A binder for this site on the small ribosomal subunit protein uS17 of Mycoplasma mobile faces a mixed chemical problem. The target's strands and adjoining loops expose hydrophobic side chains, hydroxyls, charges and backbone groups close together, so covering the nonpolar patches also means accommodating their polar neighbors. The binder is a helical minibinder of 93 residues.

Target sequence: MQERINRRKALTGVVVSDKSSKTIVVAVDTFKKDPLYQKRFKSTKKFAAHDEKEEAQMGDIVKIVGTRPLSKTKFFRLEKIRQRAKEGKGSE

Starting design: SEEEEEASQAAAEAVIDTNEEKKAQLSAIANAKSPSEASLQRIEQLKQEMQQVLARNAPYLSDRFIRINRRNIRRLVRRAKRRVRRKMRRQAQ

Predicted complex (target, then binder):
């Protein structure tokens, strides 16, 4: 049975697109050291993640986890929303 | 590299874990029966604690992540202070 995926791959990032049905794009930060300049520079990777209930919104900080490939480019699913973009606005 | 990704992820997790923990403490203060000026001072202390964790981890985080968290911290604190001040006004009447 090959339903096991790399469930250990969990990433935290910021939702940068929620315009597709049941799909969000999450920007995950990394750093690379430039060997020529001996400086770190920021690098961002974007991951498509499945959001079945369409809970996440642009700007939310979310955790995504690896899952069975859902399309050619969608290998992650939304696990949880860590912080809402509208935190503290109009709510308790 | 994987080590740099892990450091960035650990920094993000530290900031978010702190925010969640302090949000719970802010809610407890805002829900107290007899809020006072001391409640406002504790809210300000919690704000500074969240800001310190964000600043300590900022070298591993993107500008976008930092801006969002600064805004979220301000919103949490402003809301908690507003609730405390509203209760203090009602009790003074």
């Amino acid at each position: 049975m090959q339903e096991r995926i790399n469930r250990r791959k969990a990433l935290t990032g910021v939702v940068v697109s929620d315009k597709s049905s049941k799909t969000i794009v999450v920007a995950v930060d990394t750093f690379k050291k430039d060997p020529l300049y001996q400086k770190r520079f920021k690098s961002t990777k974007k991951f498509a993640a499945h959001d079945e209930k369409e809970e996440a919104q642009m700007g939310d900080i979310v955790k995504i986890v690896g899952t069975r490939p859902l399309s050619k480019t969608k290998f992650f699913r939304l696990e949880k929303i860590r912080q809402r973009a509208k935190e503290g606005k109009g709510s308790e | 590299s994987e080590e740099e990704e892990e450091a960035s992820q650990a920094a993000a997790e530290a900031v978010i874990d702190t925010n969640e923990e302090k949000k719970a403490q802010l809610s407890a203060i805002a829900n107290a029966k007899s809020p006072s000026e001391a409640s406002l001072q504790r809210i300000e202390q919690l704000k500074q604690e969240m800001q310190q964790v964000l600043a300590r981890n900022a070298p591993y985080l993107s500008d976008r992540f930092i801006r969002i968290n600064r805004r979220n911290i301000r919103r949490l604190v402003r809301r908690a202070k507003r609730r405390v001040r509203r209760k203090m006004r009602r009790q003074a009447q």

All structures and binding effects described here are predicted by computation, and none is an experimental result. Mutations always refer to the binder, and each trial is built on and compared with the working design, the best one so far.

Trial 1 makes E13A in helix 1, where the glutamate hydrogen-bonds to target T12 and forms a salt bridge with target R82. Predicted affinity decreases sharply, and the variant cannot be placed reliably on the target. Alanine can make neither polar interaction, which suggests that the carboxylate helps anchor the helix.

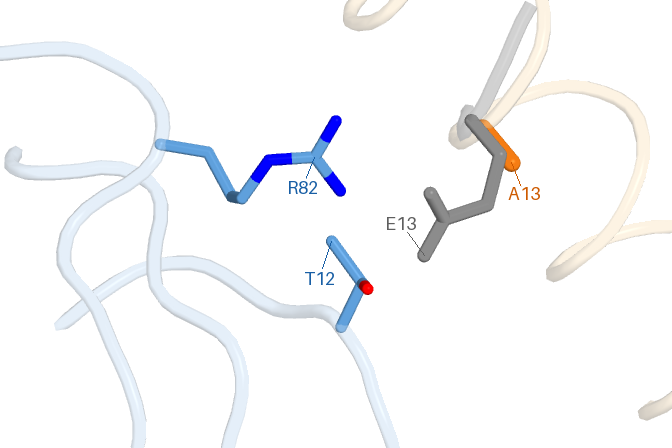
E13A beside target T12 and R82, with the old side chain in gray, the new one in orange and target residues in blue. Dashes in these pictures mark polar contacts in a single prediction; some don't hold up in repeat predictions, and the text doesn't count them.

Trial 2 tests Q9A, one turn earlier. The glutamine lies against target L11 and T12 and hydrogen-bonds to the T12 backbone. The variant scores far below the working design, with no dependable binding geometry. A methyl group probably lacks both the reach to cover L11 and the polarity to engage the strand backbone.

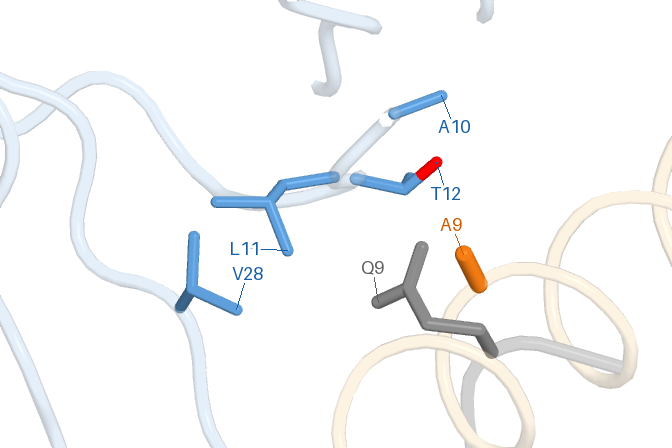
Q9A with target A10, L11, T12 and V28.

Trial 3 combines S8V, Q9Y and E13R. Binder S8 rests against target D29 and T30, while Q9 and E13 make the contacts just described. The combination is expected to reduce affinity greatly, and its placement is uncertain. An arginine facing target R82 could turn attraction into repulsion, but the three effects cannot be separated.

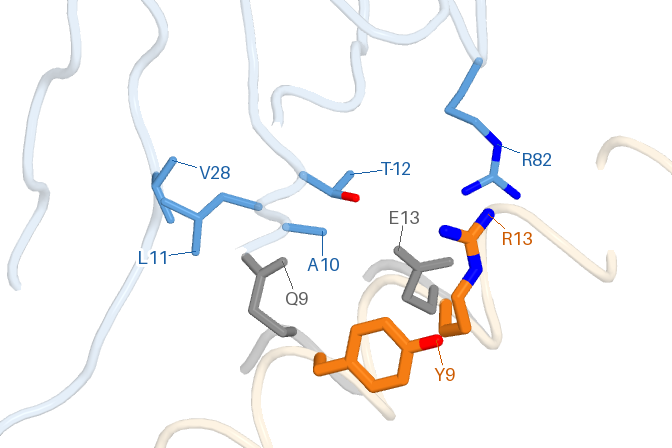
Q9Y and E13R, with the variant overlaid on the earlier design's pose, near target A10, L11, T12, V28 and R82.

Trial 4 introduces E13L, replacing the partner of target T12 and R82 with a nonpolar residue of similar size. Predicted affinity is lower. The leucine only grazes those residues, and binder S62 loses its backbone hydrogen bond to target D29. Since a bound arrangement survives here and not with alanine, bulk may help, though it apparently cannot replace the carboxylate.

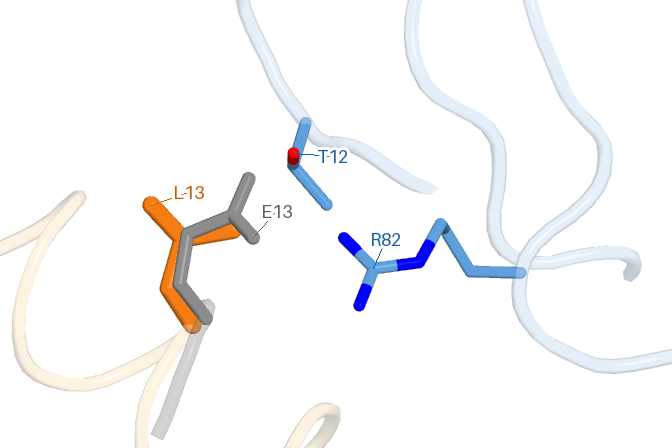
E13L with target T12 and R82.

Trial 5 applies Y60N, L61Q and R64L around the loop joining helices 2 and 3. Binder Y60 contacts target F31, the L61 backbone hydrogen-bonds to target K42, and R64 lies over target V14 and V16. The variant underperforms in silico by a wide margin and has no well-defined bound position. Removing the aromatic contact or making the loop more polar could be responsible, but no mutation is isolated.

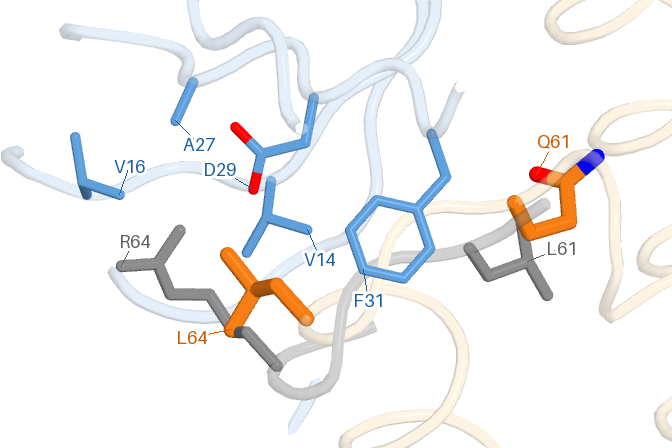
R64L and L61Q with target V14, V16, A27, D29 and F31.

Trial 6 makes A7I at a helix 1 position that has no persistent contact with the target. Predicted affinity increases, and A7I enters the working design. The isoleucine makes no lasting target contact either, so the interface does not explain the gain.

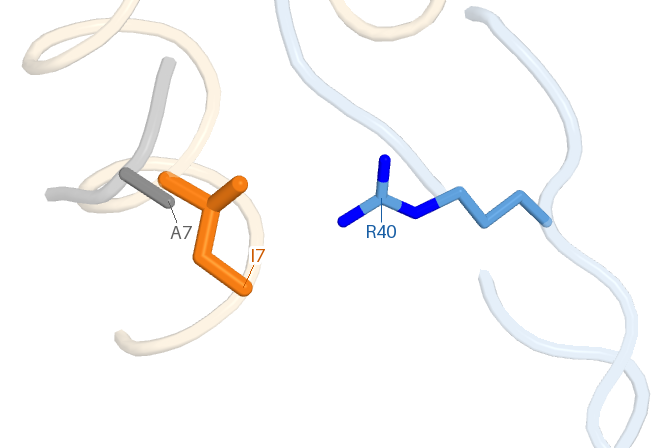
A7I with target R40.

Trial 7 brings together L61I, F65R and R83H. The binder's L61 backbone bonds to target K42, F65 covers target V14 and I61, and R83 pairs with target E92. Predicted affinity is much lower, and no trustworthy complex emerges. Placing a charge over a hydrophobic patch is a plausible cause, although the altered loop or the removal of the salt-bridging arginine may also contribute.

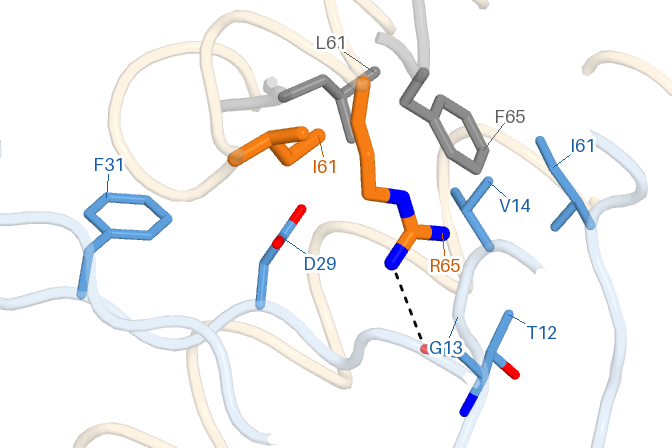
F65R and L61I with target T12, G13, V14, D29, F31 and I61.

Trial 8 combines E4D, I16V and R42Q. In helix 1, E4 touches target F31 and K32, and I16 touches target I61 and R82. Binder R42, in helix 2, has no regular target partner. The variant scores above the working design, and all three mutations are carried forward. D4 retains F31, V16 retains R82, and Q42 stays out of steady contact. Elsewhere, binder E5 gains contact with target T30, and binder Y60 loses contact with target R40. The shorter side chains may let helix 1 settle differently, but the contacts offer no clear explanation and no single mutation can be credited.

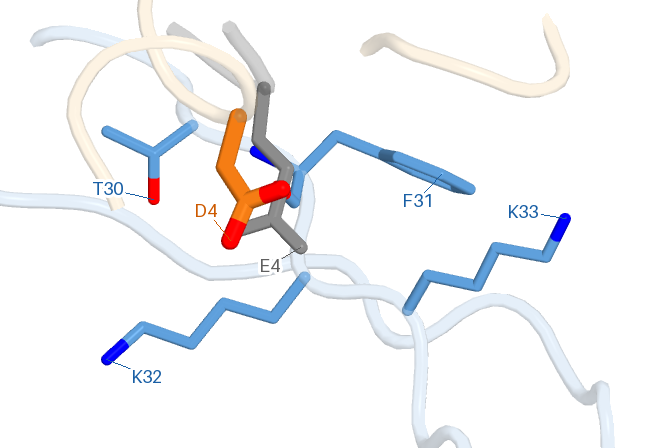
E4D with target T30, F31, K32 and K33.

Trial 9 tests E5L in helix 1, where the glutamate forms a salt bridge with target K9 and leans on target T30. The mutation is expected to enhance affinity and joins the working design. L5 packs against target L11 and T30, its backbone hydrogen-bonds to T30, and binder E2 takes over the salt bridge to K9. The likely benefit is added hydrophobic burial while the lysine still has a charged partner.

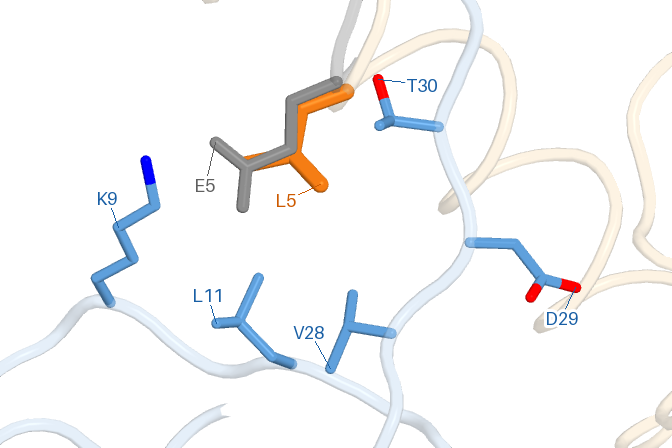
E5L with target K9, L11, V28, D29 and T30.

Trial 10 makes I68V, shortening a helix 3 residue that sits on target V14 and I61. Predicted affinity is essentially unchanged, and the isoleucine stays. V68 reaches only I61, which binder F65 no longer contacts, while binder R79 gains a hydrogen bond to the backbone of target E87. That bond may offset the thinner packing.

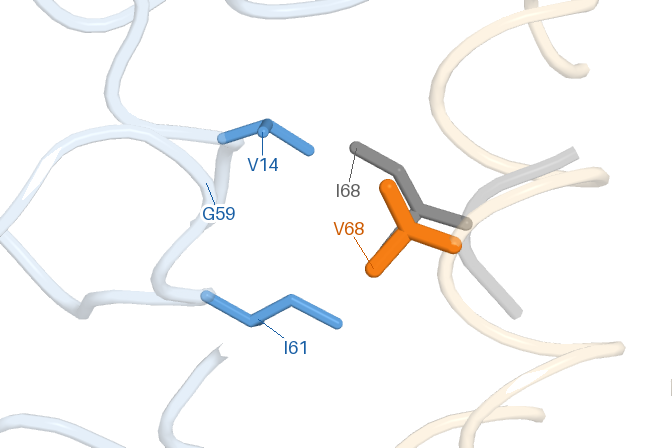
I68V with target V14, G59 and I61.

Trial 11 introduces E13Y, again at the residue that bonds to target T12 and R82. The variant scores below the working design. The tyrosine lies against T12 and hydrogen-bonds to the backbone of target A10, but the salt bridge is gone. As with leucine, a large neutral side chain seems an incomplete substitute for the acid.

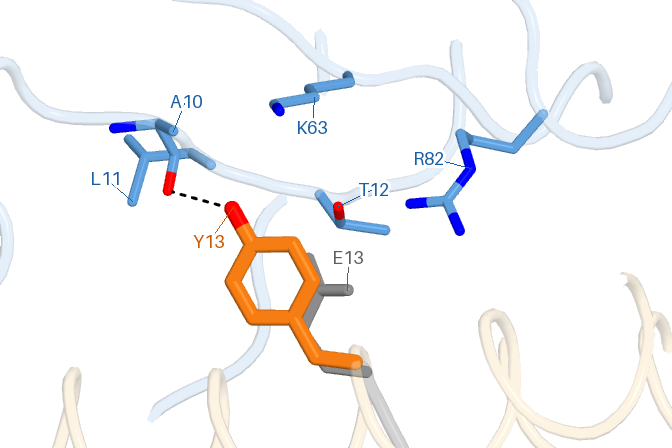
E13Y with target A10, L11, T12, K63 and R82.

Trial 12 combines Q9Y, E13D and A58D. Binder Q9 contacts target L11 and the T12 backbone, E13 links target T12 and R82, and A58 in helix 2 just brushes target K42. Predicted affinity decreases steeply, leaving the binding mode unresolved. Aspartate keeps the charge but may be too short, and tyrosine may fit poorly against the strand. Neither explanation is tested separately from the other or from A58D.

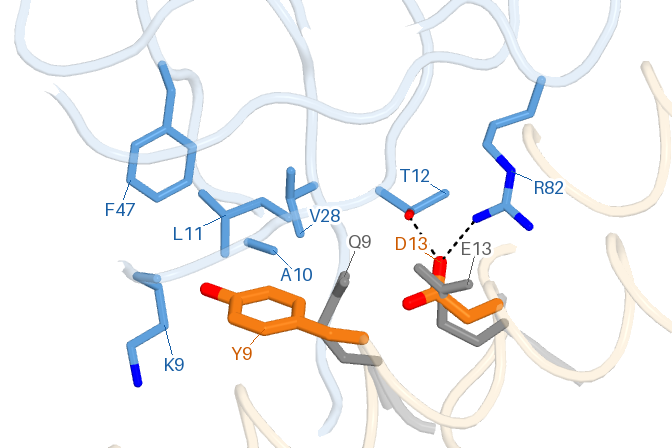
Q9Y and E13D with target K9, A10, L11, T12, V28, F47 and R82.

Trial 13 tests N19L, at a helix 1 residue in marginal contact with target Q83. The variant scores about level with the working design and is not adopted. Leucine makes equally little contact, although binder N69 gains a hydrogen bond to Q83. The position is probably too peripheral for hydrophobicity to matter.

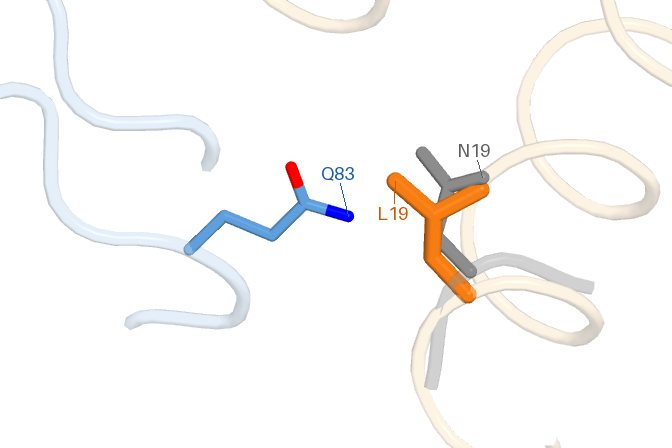
N19L with target Q83.

Trial 14 makes K23S in helix 1. The lysine pairs with target E87 in the starting design but has no stable partner in the working design. Predicted affinity hardly moves, and K23 is retained. The serine is likewise unengaged, while binder N72 gains packing against target Q83. The positive charge appears dispensable in this setting.

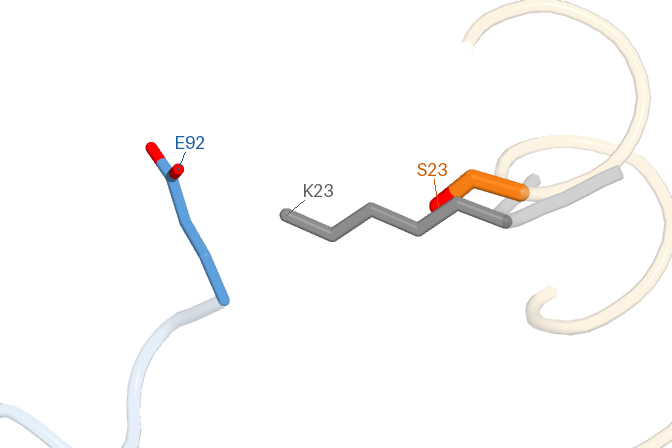
K23S with target E92.

Trial 15 introduces S8A, where the binder's serine rests on target D29. The variant performs comparably in silico, so the serine is kept. Alanine contacts both D29 and T30 of the target, suggesting that a small residue serves here with or without a hydroxyl.

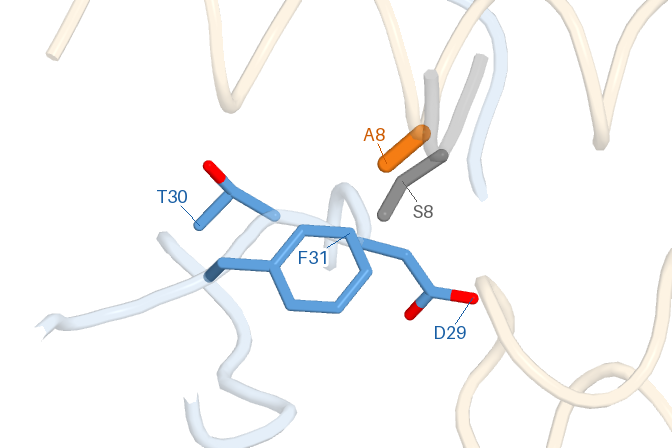
S8A with target D29, T30 and F31.

Trial 16 tests R64L alone, replacing the helix 3 arginine that spans target V14 and V16. Predicted affinity is about the same, and the mutation is not taken up. L64 contacts only V14. In helix 1, D4 gains a backbone-to-backbone hydrogen bond with target F31 and contact with target K32, and S8 bonds to the backbone of target T30, while L5 loses its bond to T30. The arginine probably contributes mainly through its aliphatic portion. This tolerance points toward Y60N or L61Q as the problem in trial 5, although the surrounding sequence differs.

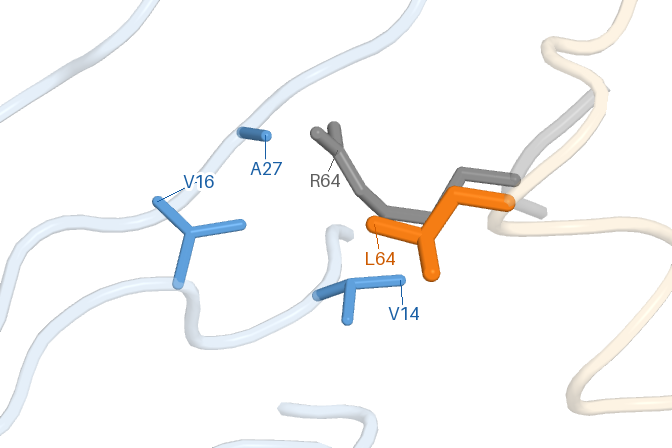
R64L with target V14, V16 and A27.

The best design overall is that of trial 9, carrying E4D, E5L, A7I, I16V and R42Q. Its predicted affinity is far higher than that of the starting design, and its interface is modelled with confidence.

Final design: SEEDLEISQAAAEAVVDTNEEKKAQLSAIANAKSPSEASLQQIEQLKQEMQQVLARNAPYLSDRFIRINRRNIRRLVRRAKRRVRRKMRRQAQ

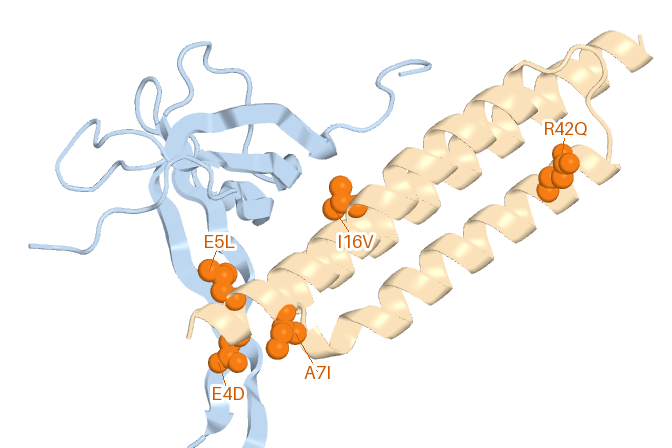
The whole final complex, with the target in pale blue, the binder in pale orange and side chains that differ from the start as orange spheres.

For this target, the predictions favor polar anchors flanked by nonpolar packing. The best-supported anchors are binder Q9, reaching target L11 and the T12 backbone, and binder E13, linking target T12 and R82. Binder D17 and E20 also pair with R82, though neither is tested. Leucine is preferred to glutamate at binder position 5, beside target L11 and T30, with binder E2 available to meet target K9.

On the other side of the interface, the models place binder Y60 on target F31, the L61–S62 loop against target K42 and D29, and binder F65 and I68 over target V14 and I61. Evidence for keeping Y60, L61 and F65 comes only from combined mutations. Binder positions 8, 19, 23, 64 and 68 tolerate the single replacements tried, without predicted gain. The predictions argue against truncating Q9 or removing the carboxylate of E13 and, more tentatively, against shortening that acid, facing target R82 with a positive charge, or putting a charge in place of binder F65.